The target, a DUF2795 domain-containing protein from Burkholderiaceae, had the sequence: MTASGIPGESIDLQIADVLSEVQFPTNKDALVDAAREAGASNEVLAMLDGMPEQDYIDIESVTRLIGGSFSPGLGI

The starting design, an 85-residue minibinder, had the sequence: GKKEKEKKLFKLFIFLIKLGYKRAKENMGSVEDLKEFFKKVLNRFRKLQKRMGIDDPNFEILIYRYMRMILEHYKRIKKERKKEQ

The predicted pose of the binder on its target:
């Protein structure tokens, strides 16, 4: 077995750190700035920079985009 | 307020748990891989809880119960897929 663990785990944890510090409502530039200040990897910065330029009213509006519409993942 | 911070943190960590499940399914991860990710999530939660001054043990209990539900669901899916082949 050459692969172990779940790919993307470090990215997920870094995003959680960023979102835990952000005050809502927010926007893409503020999210990128918060991630940069937190020392996030270039991959995380690129993901955030690729988000639509719009206002994000709450944390769910951001996580829905990052998770690829994960909200119904376990039956809801 | 303290309740708003608890709600945000709870939603964030539920999101992390769901994302780990999704990635395990997509990458054919083992139940053990998902368990290890959940251990990392709990460690991160404890660090954030301490940093934010959120000290309610019930929050950790709720997250742990949700992790257990997802692990049992994943175990069932892995067994059902094996039987279909």
């Amino acid at each position: 077995m050459t692969a172990s663990g779940i790919p993307g785990e470090s990215i997920d944890l870094q995003i959680a750190d960023v979102l835990s510090e952000v005050q809502f409502p927010t926007n893409k530039d503020a999210l990128v700035d918060a991630a940069r200040e937190a020392g996030a990897s270039n991959e995380v910065l690129a993901m955030l920079d690729g988000m639509p330029e719009q206002d994000y009213i709450d944390i769910e509006s951001v996580t829905r985009l990052i998770g690829g519409s994960f909200s119904p993942g376990l039956g809801i | 307020g303290k309740k708003e911070k608890e709600k945000k943190l709870f939603k964030l960590f539920i999101f992390l748990i769901k994302l780990g499940y999704k990635r395990a399914k997509e990458n054919m991860g083992s139940v053990e891989d998902l368990k290890e990710f959940f251990k990392k999530v709990l460690n991160r939660f404890r660090k954030l809880q301490k940093r934010m001054g959120i000290d309610d043990p019930n929050f950790e209990i709720l997250i742990y119960r949700y992790m257990r539900m997802i692990l049992e669901h994943y175990k069932r899916i892995k067994k059902e897929r094996k039987k279909e082949q």

The site on the target comprised a helical stretch from E9 to E21, the flanking loop residues I6, P7, G8, V22 and F24, and a second segment from I59 to S71. It mixed nonpolar side chains with acidic ones. All structures and binding effects described here are model predictions, not experimental findings.

Each variant changed the template, the best binder so far. The starting design had no reliably modelled position on the target.

## Variant 1: L16Q

Consider first L16Q, in binder helix 1, which was predicted to hurt binding. A polar amide replaced a nonpolar side chain, but neither binder docked convincingly, so contacts could not explain the loss.

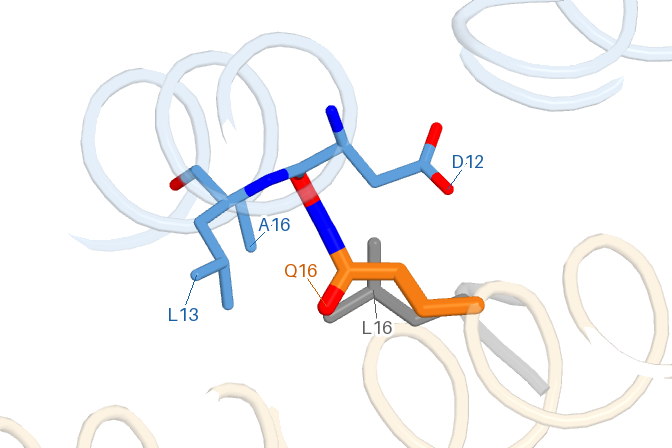
L16Q near target D12, L13 and A16, with the old side chain gray, the new one orange and target residues blue. In every panel, a dashed line is a polar contact in that particular model; the text goes by what most predictions agree on, which may be fewer bonds.

## Variant 2: K18I

Compared with the template, the binder carrying K18I lost predicted affinity. The change removed a positive charge from helix 1, and the placement remained too uncertain to interpret.

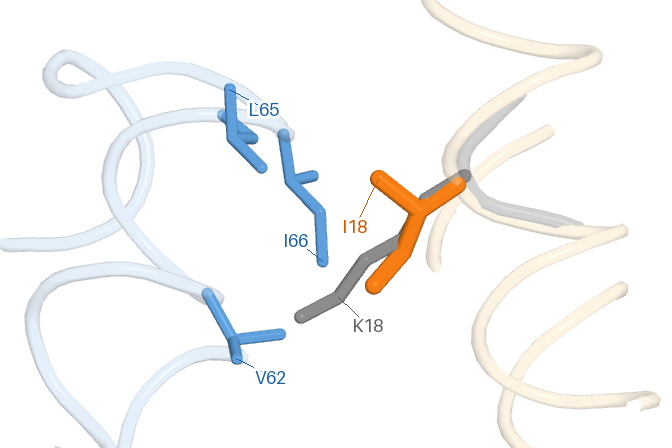
K18I near target V62, L65 and I66, with the old binder laid onto the new pose.

## Variant 3: K18Q + K22M + F37E

According to the prediction, K18Q + K22M + F37E made the binder worse at holding the target. Helix 1 lost two lysines and helix 2 traded an aromatic ring for an acid. Without a dependable complex, no single change could be blamed.

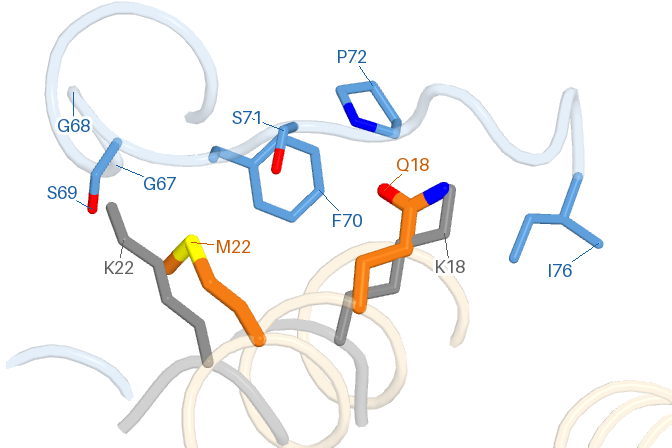
K22M and K18Q near target G67 to P72 and I76.

## Variant 4: L12I + L16V + G20A

The combination L12I + L16V + G20A was predicted to enhance affinity, and it became the template. A credible complex now emerged, with binder I12 resting against target A16, L19, S20 and I59. Binder V16 grazed target D12 and A16, while binder A20 brushed target I6.

The branched side chains may have fitted the surface better, and alanine may have steadied helix 1 relative to glycine, but their contributions were not separated.

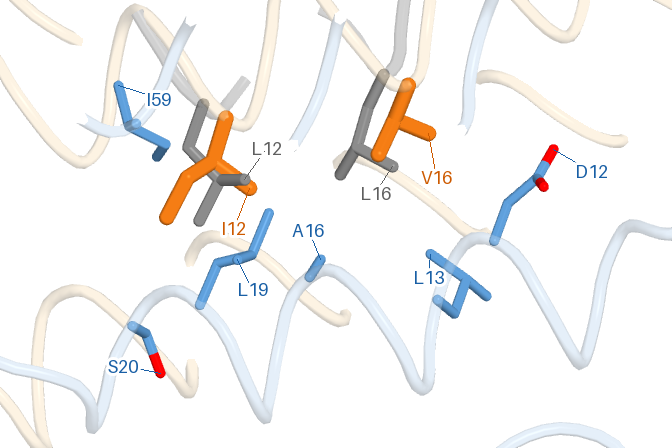
L12I and L16V near target D12, L13, A16, L19, S20 and I59.

## Variant 5: K8Q

Next came K8Q, which helped predicted binding and was kept. In helix 1, the lysine had contacted target S20 and hydrogen-bonded to the backbone of target L19, S20 and V22. The glutamine lay against target F24 instead. Binder F15 also gained contact with target G67, and binder V16 settled onto target D12 and A16. Closer packing along the helix may have outweighed the lost hydrogen bonds.

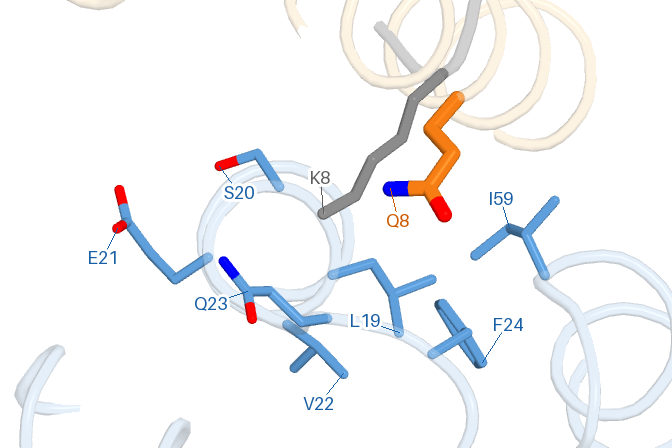
K8Q beside target L19 to F24 and I59.

## Variant 6: R51K

Relative to the template, R51K left predicted affinity about the same and was not adopted. Both residues formed a salt bridge from helix 2 to target E21, suggesting that either positive group could serve.

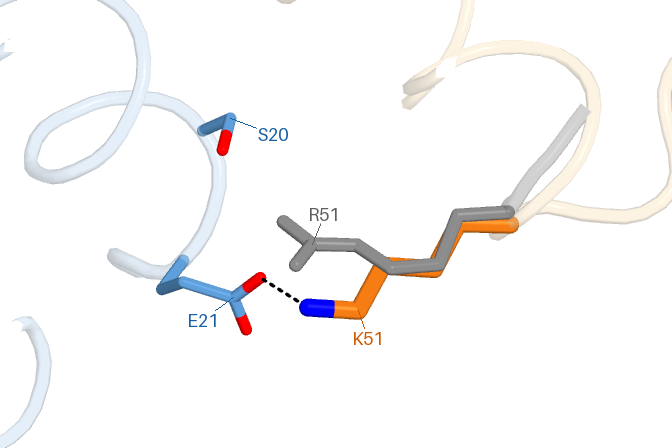
R51K beside target S20 and E21.

## Variant 7: I12W

In the model, I12W made the binder far worse at holding the target. Isoleucine had fitted against target A16, L19, S20 and I59, whereas the tryptophan variant had no reliable placement. The large indole ring probably exceeded the available space.

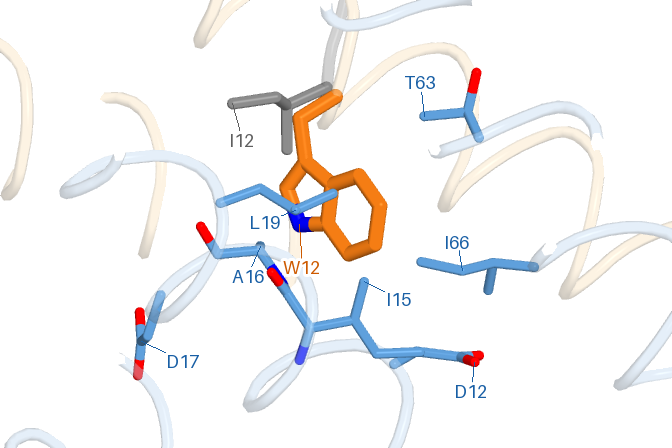
I12W laid onto the earlier pose, near target D12, I15, A16, L19 and T63.

## Variant 8: F13L + R23P + F37Y + V41I

The set F13L + R23P + F37Y + V41I was classed as strongly reducing predicted affinity, and no dependable complex remained. In the template, binder F13 had contacted target A16, and binder R23 had formed a salt bridge with target D12. Binder F37 had covered target E9, D12 and L13, the last also grazed by binder V41.

Proline was a plausible culprit, since it removes the charge and disrupts helices, but it was not tested alone here.

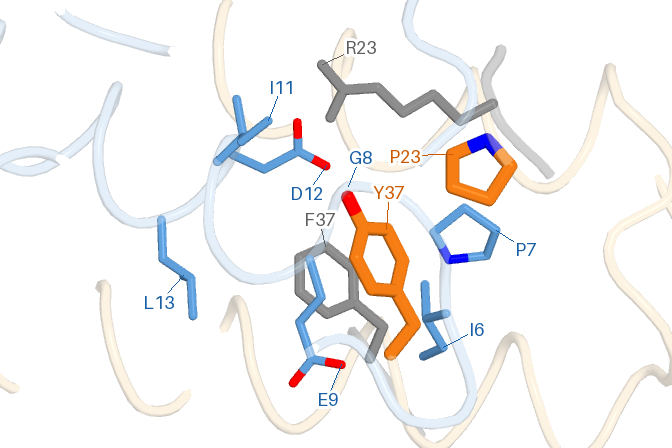
F37Y and R23P laid onto the earlier pose, near target I6 to E9 and I11 to L13.

## Variant 9: L9A + K40R + R44F

Turning to L9A + K40R + R44F, the prediction was much weaker binding, with no convincing docking. Binder L9 and K40 had only lightly touched target S20 and E9, respectively. Binder R44 had lain against target L13 and paired with target D17. Phenylalanine cannot form that salt bridge, which may account for part of the loss.

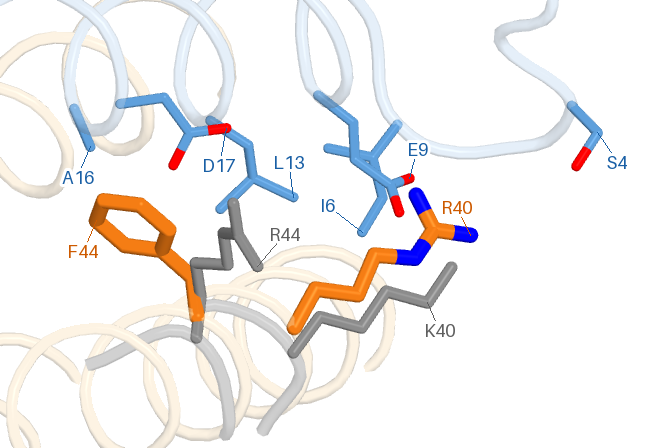
R44F and K40R laid onto the earlier pose, near target E9, L13, A16 and D17.

## Variant 10: M52H

Against the template, M52H showed a gain in predicted affinity and was carried forward. Methionine in helix 2 had rested on target S20, whereas histidine hydrogen-bonded to target E21. A polar ring seemed to suit this polar end of the target helix. Binder Q8 also gained a hydrogen bond to the backbone of target L19, and binder L9 packed against target S20, although binder V16 lost contact with target D12.

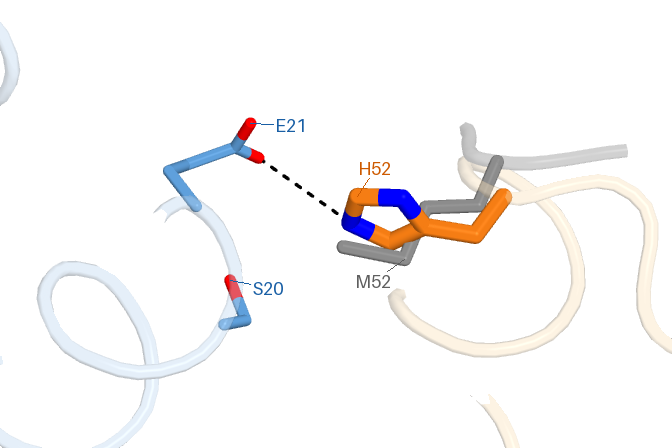
M52H beside target S20 and E21.

## Variant 11: K22M + V41I + F45Y + R51K

By the calculation, K22M + V41I + F45Y + R51K improved the binder's hold, giving a new template. Binder K22 had contacted target F70, and the methionine lay against target L74, a suitable nonpolar partner. Binder I41 still only grazed target L13, position 45 still made no lasting contact, and K51 kept the salt bridge to target E21. Binder F37 exchanged contact with target L13 for target I6.

Since R51K alone had been neutral, the gain probably involved the other changes.

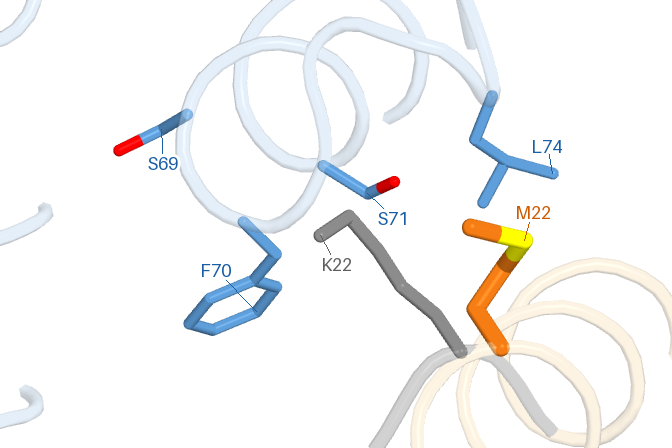
K22M near target S69, F70, S71 and L74.

## Variant 12: K18F + L19M + R44E

The variant K18F + L19M + R44E was predicted to be strongly affinity-reducing, and it docked differently. Binder position 18 moved from target L74 to I66, and position 19 from target D12 and F70 to M47, M51 and P52. Binder R44 had paired with target D17, but the glutamate hydrogen-bonded to target S41 instead. Repulsion from D17 may have helped displace the binder.

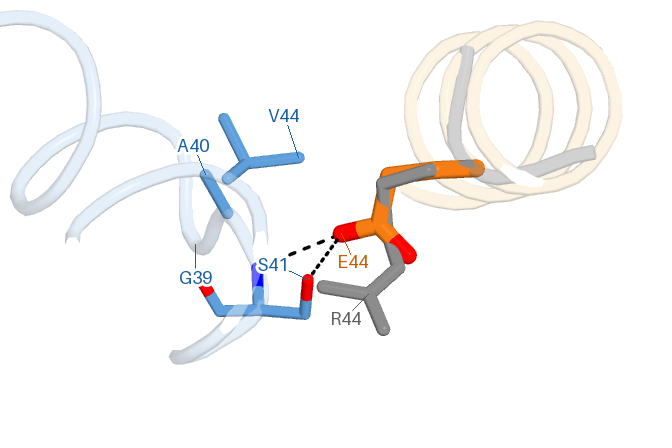
R44E near target G39, A40, S41 and V44, with the old binder laid onto the new pose.

## Variant 13: R23F

Now take R23F, which greatly hurt predicted binding. The arginine in helix 1 had contacted target I6 and G8 and formed a salt bridge with target D12, while phenylalanine found no stable partner. Binder F37 gained contact with target S10, but binder N27 lost target P7, and binder D33 and L34 lost target I6. The arginine thus appeared to secure both the acid and the neighboring loop.

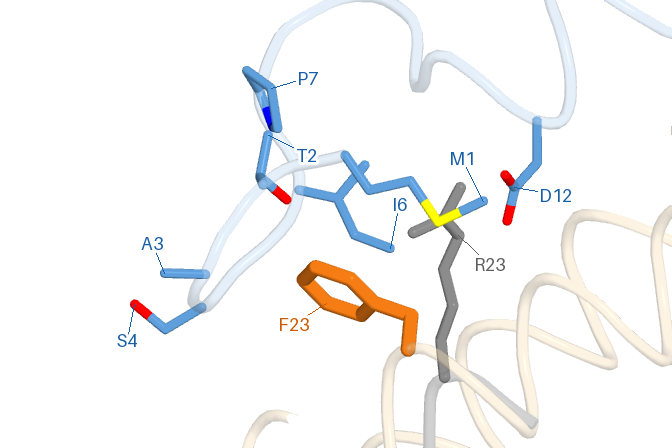
R23F near target M1 to S4, I6, P7 and D12.

## Variant 14: L48Y

Compared with the template, L48Y lowered predicted affinity. Leucine in helix 2 had contacted target S20, and tyrosine extended this to target D17 and E21, with a hydrogen bond to D17. Binder F37 also regained target L13. However, binder I12, M22 and N27 lost contact with target S20, L74 and P7, respectively. The larger ring may have bought local contacts at the expense of the fit along helix 1.

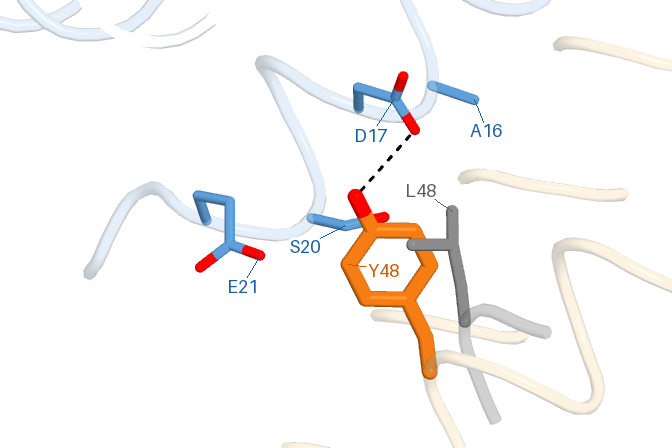
L48Y near target A16, D17, S20 and E21.

## Variant 15: E26M + K40H + H52F

According to the model, E26M + K40H + H52F weakened the binder's hold. Binder position 26 lost its light contact with target F70, and position 40 lost a salt bridge to target E9. Binder F52 rested on target S20 without histidine's hydrogen bond to target E21. Binder Q8, M22 and N27 also lost packing contacts. The missing polar interactions offered a likely explanation, though neither was isolated.

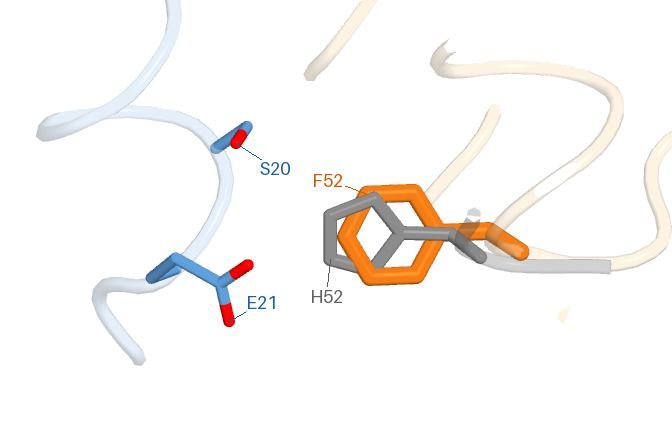
H52F beside target S20 and E21.

## Variant 16: I12P

The change I12P fell in the strongly affinity-reducing class of predictions. Proline kept isoleucine's contacts with target A16, L19 and I59 but lost S20, and binder Q8 shifted from target F24 to S20 and I59. Proline lacks a backbone amide hydrogen, so distortion of helix 1 probably mattered more than the contacts suggested.

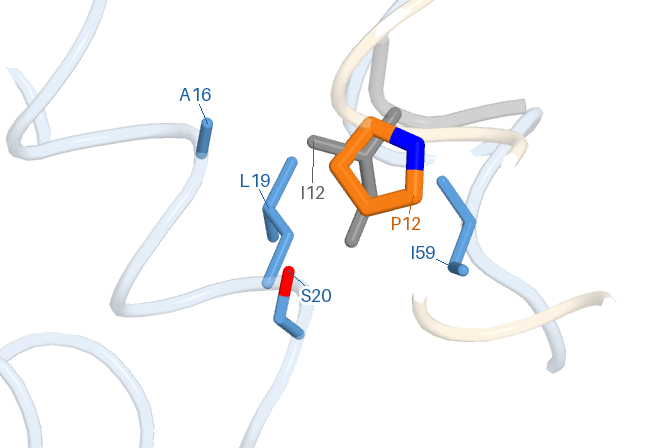
I12P near target A16, L19, S20 and I59.

## Variant 17: G1S + K18Q + M28R

Consider G1S + K18Q + M28R, which helped predicted binding and was retained. Binder loop positions 1 and 28 made no lasting target contact before or after, and position 18 lost its contact with target L74. The contacts did not explain the gain. K18Q, like K22M, had also appeared in the weaker variant 3, a reminder that a group's outcome does not describe each member.

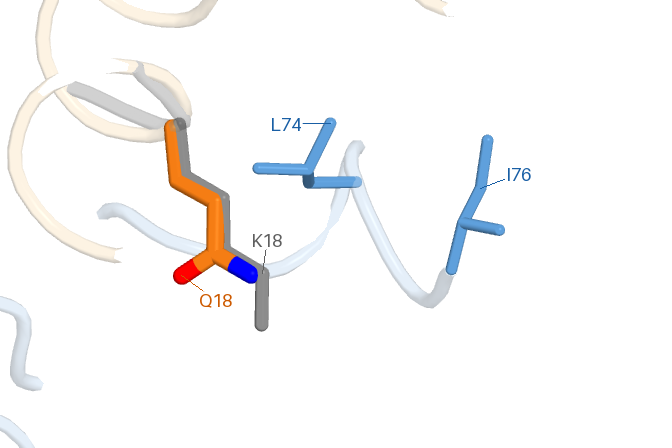
K18Q near target L74 and I76.

## What the target favored

Variant 17 was the best design overall, with a confidently modelled interface and far better predicted binding than the start. Its sequence was: SKKEKEKQLFKIFIFVIQLAYMRAKENRGSVEDLKEFFKKILNRYRKLQKKHGIDDPNFEILIYRYMRMILEHYKRIKKERKKEQ

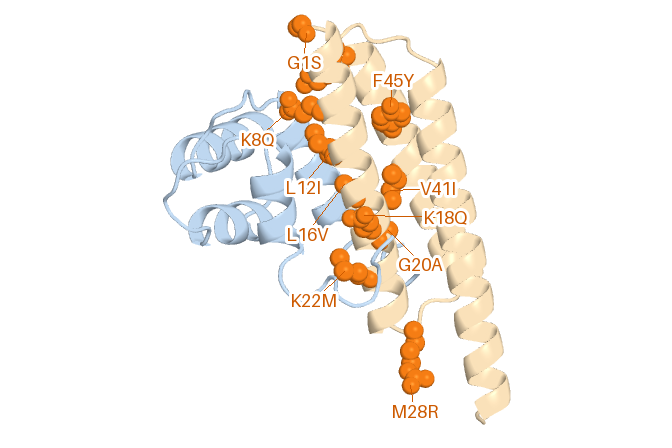
The final complex, with the target pale blue, the binder pale orange and side chains that differ from the start as orange spheres.

The predictions favored a nonpolar face on binder helix 1, with a medium-sized, branched I12 against target A16, L19, S20 and I59. Binder F15 covered target T63, I66 and G67, and binder M22 finally rested on target F70. From helix 2, binder L34 and F37 met target I6.

Around this packing, the models favored positive side chains opposite the target's acids. Binder R23 paired with target D12, the best-supported case, while binder K11, K40, R44 and K51 paired with target E60, E9, D17 and E21, respectively. Lysine and arginine served about equally at position 51. Neutral hydrogen-bonding residues suited the end of the target helix, where binder Q8 finally bonded to the backbone of target L19 and V22, and binder H52 to that of target S20.

The predictions disfavored bulky rings at binder positions 12 and 48, proline within helix 1, and loss of R23. Removing the positive charge at 40 or 44 also accompanied weaker predicted binding, though only alongside other changes.